# A helical minibinder against heat shock protein Hsp15

The starting design was a helical minibinder of 87 residues. It lay with its second and third helices against the strands and loops of its target, heat shock protein Hsp15.

The target sequence: MADGESPDRQRLDKWLWFARFARTRTLAQELITTGKVRINRERTKSSSHLVRAGDVITVAIGREVRVVRITGFAERRGGAPEARRLYDDLARPSGPESEVESDDGEA

The starting binder: MSKKELVKEAFDLMYKILDKEKADEKDFKRLEELIEEIEKKSENEDEKIFAYALAGISDFLLGYKKDGSYDKKFLRELIEKFEKKAQ

Every structure and binding effect here was inferred by computation, not observed in an experiment.

The site was rich in arginines, and every arginine we will meet belongs to the target. Binder Glu32 formed salt bridges with Arg38, Arg41 and Arg43, binder Asp59 with Arg38 and Arg43, and binder Glu39 and Glu45 with Arg41 and Arg69, respectively. The binder's Tyr52 rested on target Asn40, Arg41, Val56 and Val67, and its Phe60 on target Ala60, Ile61, Glu64 and Val65. Its Ile49 met target Leu90, and its Phe74 met Arg63.

Each new design was made from, and compared with, the best so far, which we will call the working design.

## 1. Alanine 55 to asparagine

Binder Ala55, on helix 3, leaned against Arg38. With asparagine there, predicted binding was stronger, and the mutation was kept. Asn55 still leaned on Arg38, while binder Tyr52 lost target Asn40. A polar amide may have suited the arginine, though no new hydrogen bond appeared.

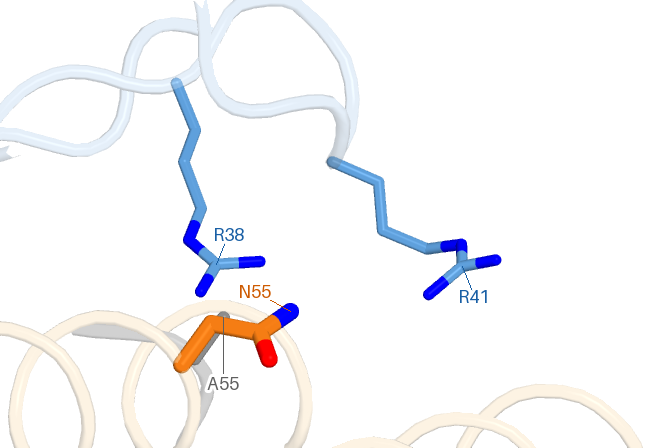
Alanine 55 to asparagine beside Arg38 and Arg41, with the old side chain gray, the new one orange and target residues blue. Each close-up shows one of several predicted models, with close polar atoms joined by dashes; the text counts only contacts that most of the models share.

## 2. Aspartate 59 to glutamate

Binder Asp59, a turn further along, paired with Arg38 and Arg43. Glutamate kept the charge and added a carbon. The design was predicted to bind far more weakly, and no reliable pose emerged. Charge alone was apparently insufficient; reach probably mattered too.

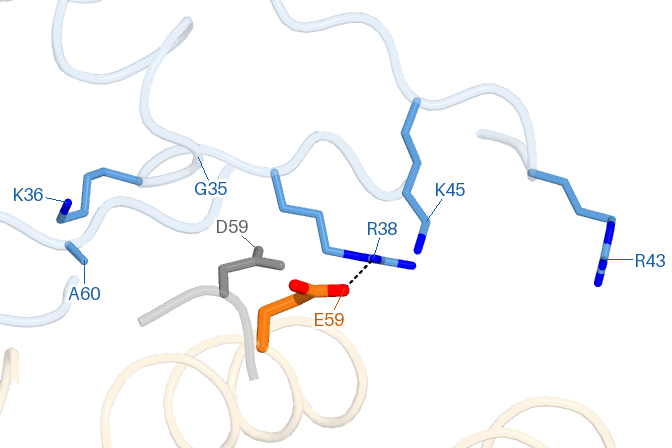
Aspartate 59 to glutamate, with target residues including Lys36, Arg38 and Arg43.

## 3. Aspartate 59 to serine

Here the same arginine-paired aspartate became a small, neutral serine. Predicted binding was much weaker. In a shifted pose, Ser59 touched and hydrogen-bonded to Arg38, and binder Asp71 paired with Arg63, but binder Tyr52 lost Arg41. A hydroxyl seemed a poor substitute for a carboxylate between positive charges.

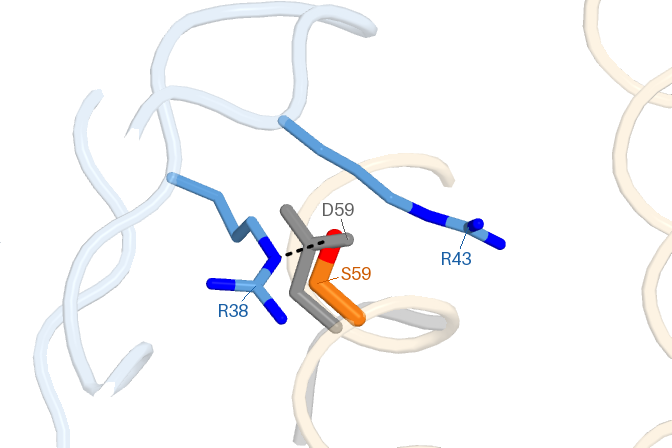
Aspartate 59 to serine near target Arg38 and Arg43, with the old binder laid onto the new pose.

## 4. Glutamate 39 to leucine

On helix 2, binder Glu39 lay along Arg41 and formed a salt bridge with it. Leucine, similar in size but uncharged, made predicted binding far weaker. It only grazed Arg41, the binder shifted, and binder Glu32 lost its bridges to Arg38 and Arg43, as did Glu45 to Arg69. The original charge pair probably helped position the helix.

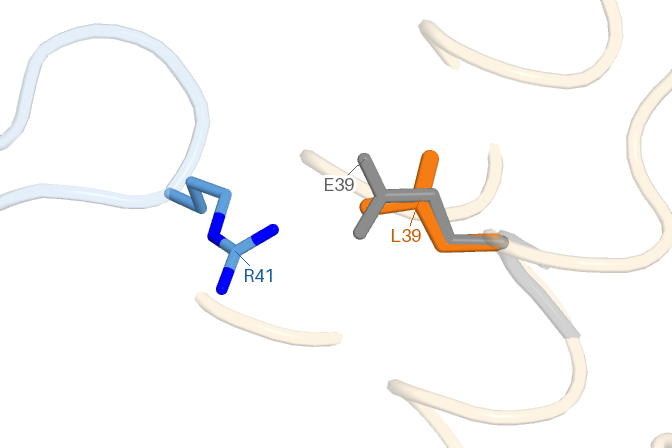
Glutamate 39 to leucine beside target Arg41, with the old binder superimposed on the new pose.

## 5. Aspartate 46 to glutamate

Binder Asp46, on helix 3, had no lasting contact with the target. The glutamate version was predicted to bind more tightly and became the working design. Glu46 made no lasting contact either, so the interface offered no explanation, although glutamate does generally favor helices more than aspartate.

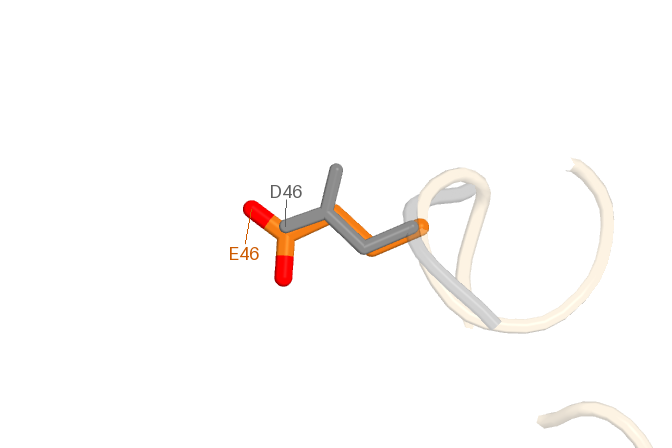
Aspartate 46 to glutamate, with no target residue close enough to draw.

## 6. Lysine 65 to proline

Binder Lys65, late in helix 3, also had no regular partner on the target. Proline left predicted binding about the same and was not kept. It too stayed clear of the target. Proline often disrupts helices, but was perhaps tolerated this near the end of one.

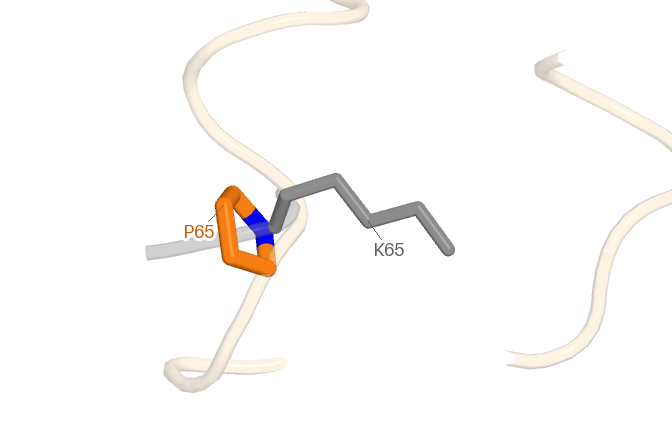
Lysine 65 to proline, with no target residue within drawing range.

## 7. Glutamate 36 to lysine

Binder Glu36, on helix 2, only brushed Arg41, and lysine reversed its charge. Much weaker predicted binding followed. Lys36 found no steady partner, binder Glu32 lost its bridge to Arg38, and binder Glu39 no longer lay along Arg41. The arginines likely repelled the added positive charge, even without close contact.

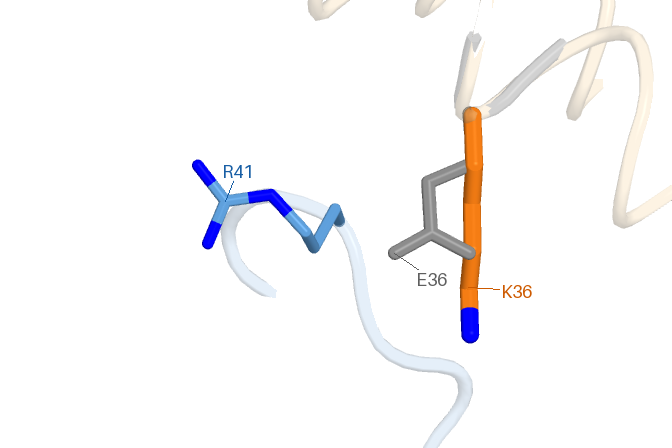
Glutamate 36 to lysine near target Arg41.

## 8. Glycine 56 to alanine

Binder Gly56, on helix 3, lightly touched target Thr58, Ala60 and Val65. Alanine added a methyl group. This design was predicted to bind far more weakly and could not be placed with confidence. The helix may have approached the target's strands too closely to admit a side chain.

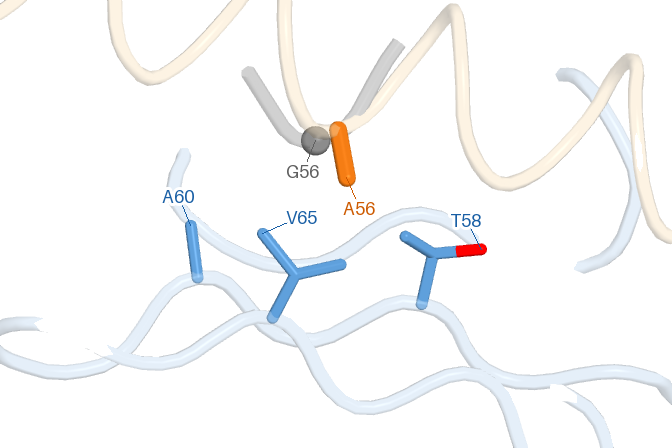
Glycine 56 to alanine, facing target Thr58, Ala60 and Val65.

## 9. Aspartate 59 to serine, alongside Glu46

Serine again replaced binder Asp59, the partner of Arg38 and Arg43, this time in the working design carrying Glu46. Predicted binding was much weaker, and now no dependable pose was found. Removing the negative charge remained the likely cause.

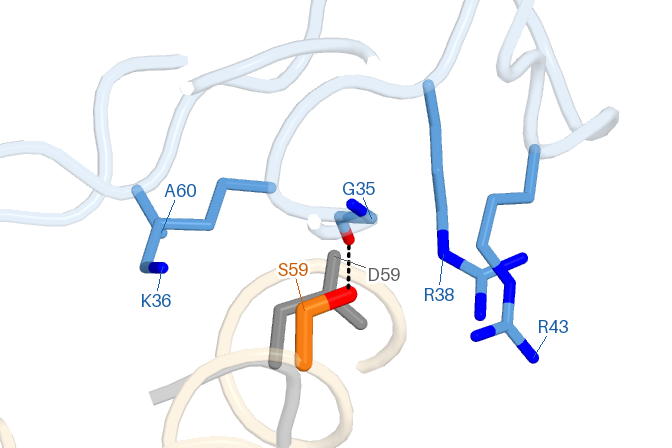
Aspartate 59 to serine, with target residues including Lys36, Arg38 and Arg43.

## 10. Glutamate 45 to lysine, asparagine 55 to glutamate, glycine 56 to threonine

These mutations all fell on helix 3. Binder Glu45 had grazed Arg69, Asn55 had rested on Arg38, and Gly56 had skimmed target Thr58, Ala60 and Val65. Together they made predicted binding far weaker, leaving no trustworthy pose. Crowding at position 56 would fit design 8, but the effects could not be separated.

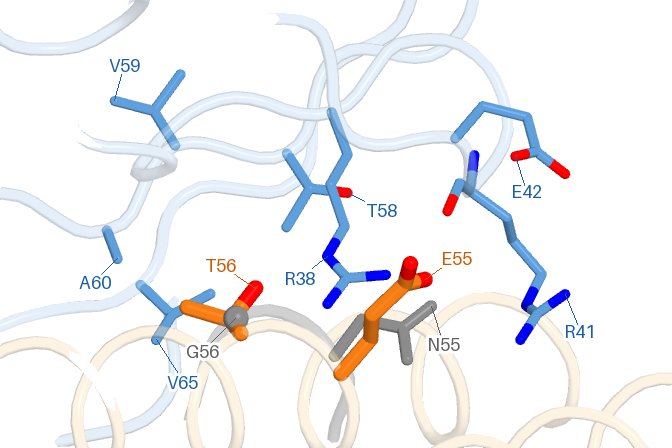
Asparagine 55 to glutamate and glycine 56 to threonine, laid onto the earlier pose near target Arg38, Arg41, Thr58 and Val65.

## 11. Tyrosine 52 to histidine, asparagine 55 to glutamate, serine 58 to glutamine

On the same helix, binder Tyr52 covered target Arg41, Val56 and Val67, while binder Asn55 leaned on Arg38 and Ser58 just reached it. The combination was predicted to bind more weakly. Glu55 bridged Arg38 and Arg41, and binder Glu36 paired with Arg41, but His52 lost target Val56 and binder Glu32 lost its bridges to Arg38 and Arg43. Gln58 remained marginal. The new acid may simply have competed for arginines that already had partners.

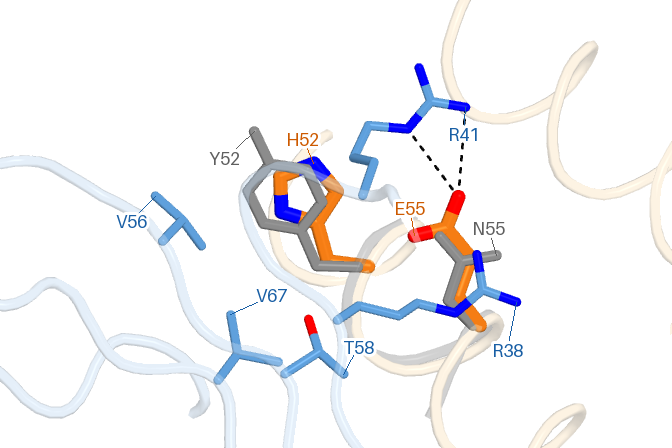
Tyrosine 52 to histidine and asparagine 55 to glutamate, with target Arg38, Arg41, Val56, Thr58 and Val67.

## 12. Glutamate 32 to histidine

Binder Glu32 reached from helix 2 to pair with Arg38 and Arg43. With histidine, predicted binding was much weaker. His32 held no steady contact, the pose moved, and the binder's Tyr52 and Phe60 each lost some of their original packing. A mostly neutral ring presumably could not hold the arginines as the acid had.

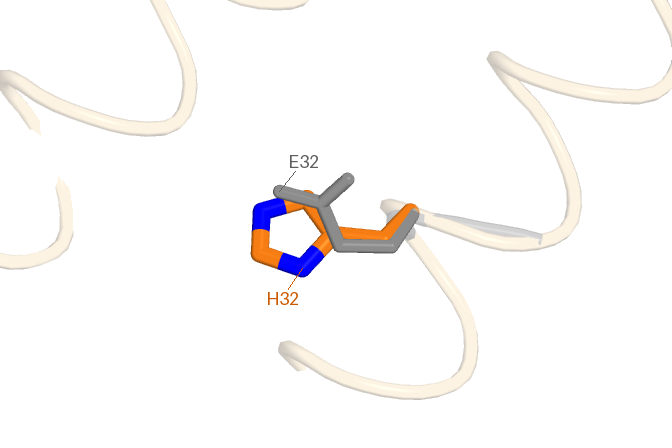
Glutamate 32 to histidine, with the old binder laid onto the new pose and no target residue near enough to draw.

## 13. Tyrosine 70 to asparagine

Binder Tyr70 sat in a loop, glancing off target Ile61 and Gly62. Predicted binding was essentially unchanged with asparagine, so the working design kept its tyrosine. Asn70 brushed only target Gly62, while binder Ile49 gained target Val67 and binder Asn55 hydrogen-bonded to Arg38. The ring seemed to contribute little.

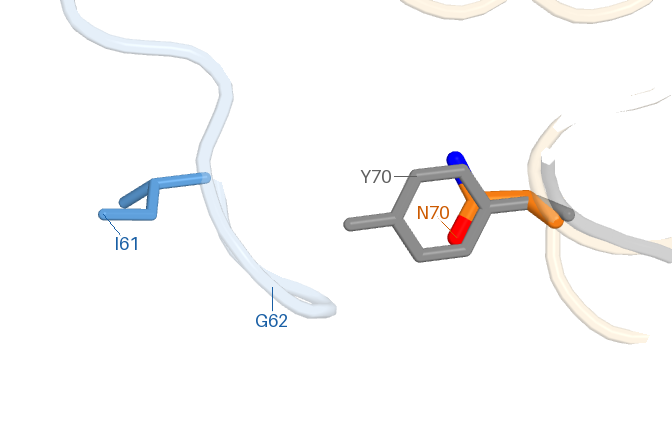
Tyrosine 70 to asparagine beside target Ile61 and Gly62.

## 14. Glycine 56 to leucine

Leucine put a large hydrophobic group where binder Gly56 skimmed target Thr58, Ala60 and Val65. The result was far weaker predicted binding, with no convincing placement. Those largely nonpolar neighbors might have suited leucine chemically, but, as with alanine, there was probably no room.

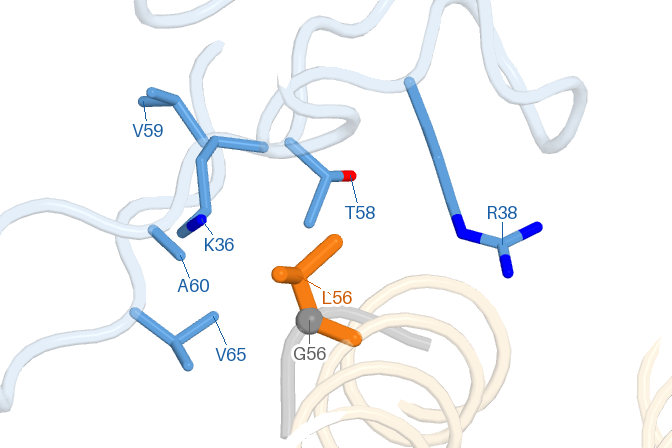
Glycine 56 to leucine, with target residues including Thr58, Ala60 and Val65.

## 15. Asparagine 55 to glutamine

Binder Asn55 rested on Arg38, and glutamine carried the same amide one carbon further out. This design was predicted to bind much more weakly. Yet Gln55 stayed against Arg38 and added a hydrogen bond to Arg41, so the contacts did not explain the loss. The longer chain may have been awkward to accommodate.

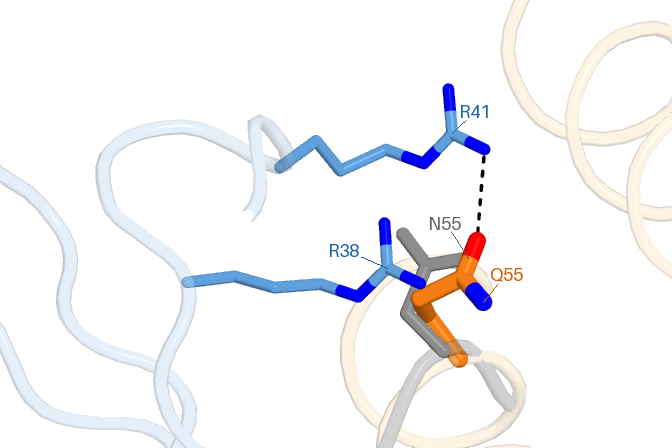
Asparagine 55 to glutamine near target Arg38 and Arg41.

## 16. Aspartate 59 to tryptophan

A bulky aromatic ring replaced binder Asp59, which bridged Arg38 and Arg43. Predicted binding was far weaker. Trp59 lay against those arginines, but the binder shifted and its Glu32 lost its bridges to them. Taken with glutamate and serine, this suggested that the position needed both a short side chain and a negative charge.

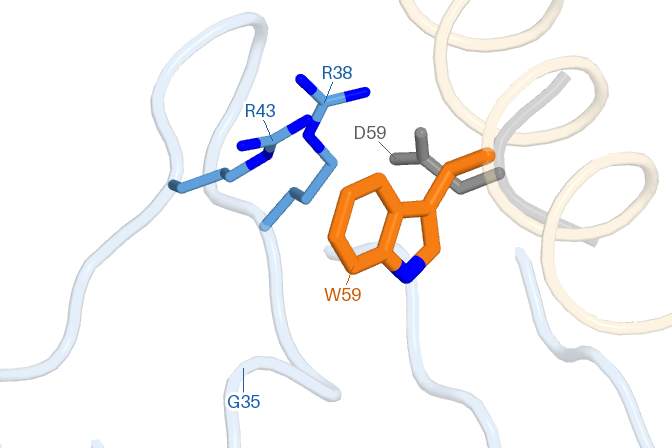
Aspartate 59 to tryptophan near target Gly35, Arg38 and Arg43, with the old binder overlaid on the new pose.

## 17. Asparagine 55 to glycine

Glycine removed the side chain that binder Asn55 laid against Arg38. The design was predicted to bind more tightly, and Gly55 was carried forward. It made a backbone hydrogen bond to Arg38, and binder Tyr52 regained target Asn40. Glycine may have given the arginine access to the main chain. Size alone could not be the rule, since asparagine had improved on alanine; a polar group close to the helix might account for both gains.

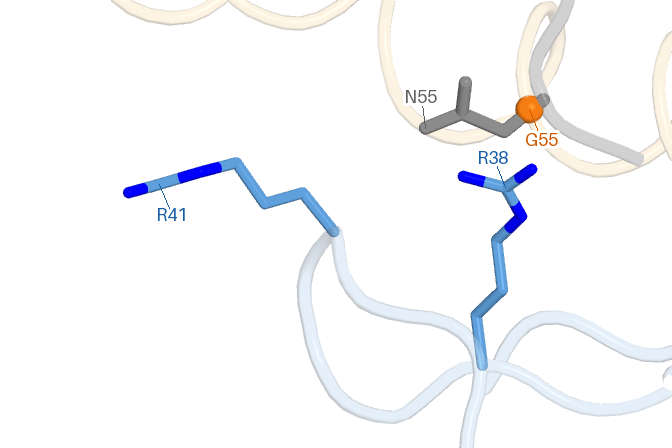
Asparagine 55 to glycine near target Arg38 and Arg41.

## 18. Tyrosine 52 to serine, glycine 56 to tyrosine, tyrosine 70 to glutamate

Binder Tyr52 covered target Asn40, Arg41, Val56 and Val67. Binder Gly56 skimmed target Arg38, Thr58, Ala60 and Val65, and binder Tyr70 grazed target Ile61 and Gly62. With all three replaced, predicted binding was much weaker and the pose uncertain. Losing a ring at 52 and forcing one in at 56 were plausible causes, but neither was isolated.

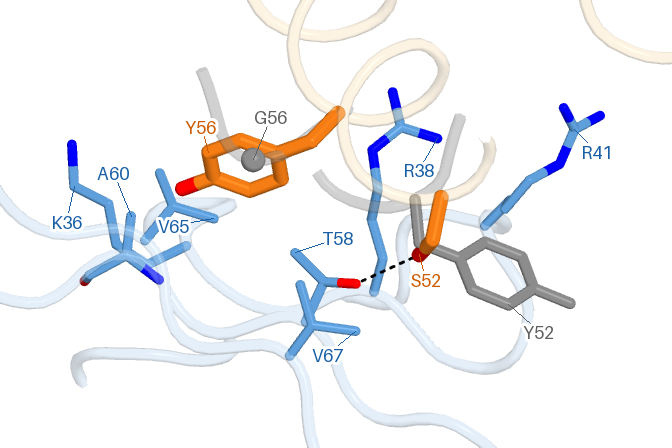
Glycine 56 to tyrosine and tyrosine 52 to serine, with target residues including Arg38, Arg41, Val65 and Val67.

## 19. Aspartate 12 to glutamate, alanine 23 to tyrosine, phenylalanine 82 to tyrosine

Binder Asp12, on helix 1, and Ala23, in a loop, had no persistent target contacts, while Phe82, on helix 4, rested on target Pro93. Predicted binding was stronger, and all three mutations were kept. Glu12 and Tyr23 stayed off the interface, and Tyr82 just reached target Val65. Binder Ile49 gained target Val67, while binder Leu78 lost target Pro93. These changes gave no clear explanation, and no single mutation could take the credit.

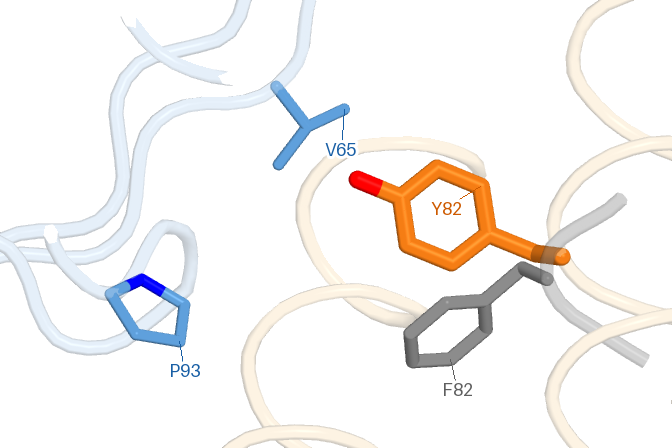
Phenylalanine 82 to tyrosine, with target Val65 and Pro93.

## What the predictions favored

Design 19 was the best overall, predicted to bind far more tightly than the start, with a confidently modelled interface. It carried Glu12, Tyr23, Glu46, Gly55 and Tyr82.

Its sequence: MSKKELVKEAFELMYKILDKEKYDEKDFKRLEELIEEIEKKSENEEEKIFAYALGGISDFLLGYKKDGSYDKKFLRELIEKYEKKAQ

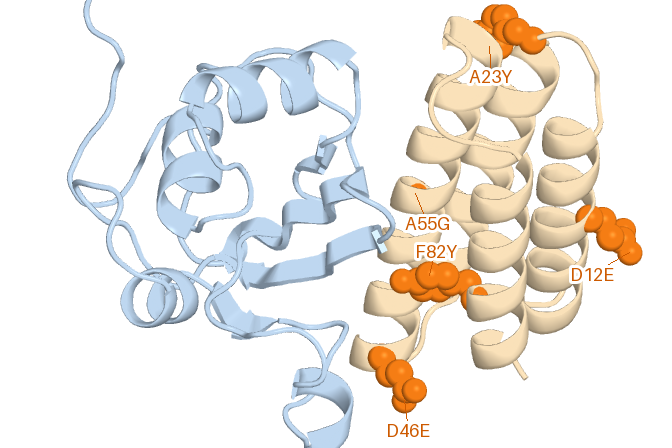
The whole final complex, with the target pale blue, the binder pale orange and side chains that differ from the start as orange spheres.

So what did Hsp15 want from a binder? The predictions favored well-placed acids facing its arginines: Glu32 and the short Asp59 against Arg38 and Arg43, and Glu39 against Arg41. Beside them, the binder's Ile49, Tyr52, Phe60 and Phe74 supplied hydrophobic and aromatic packing, although none was mutated alone. In the middle of helix 3, the predictions favored glycine, at 55 for a backbone hydrogen bond to Arg38 and at 56 apparently for a close fit against the strands.

They argued against every side chain tried at binder position 56, glutamine at 55, a positive charge at 36, removing the acids at 32, 39 or 59, and even lengthening Asp59. New contacts did not make up for disturbing the existing salt bridges, so the safer course was to preserve those pairings and leave the helix room to lie close.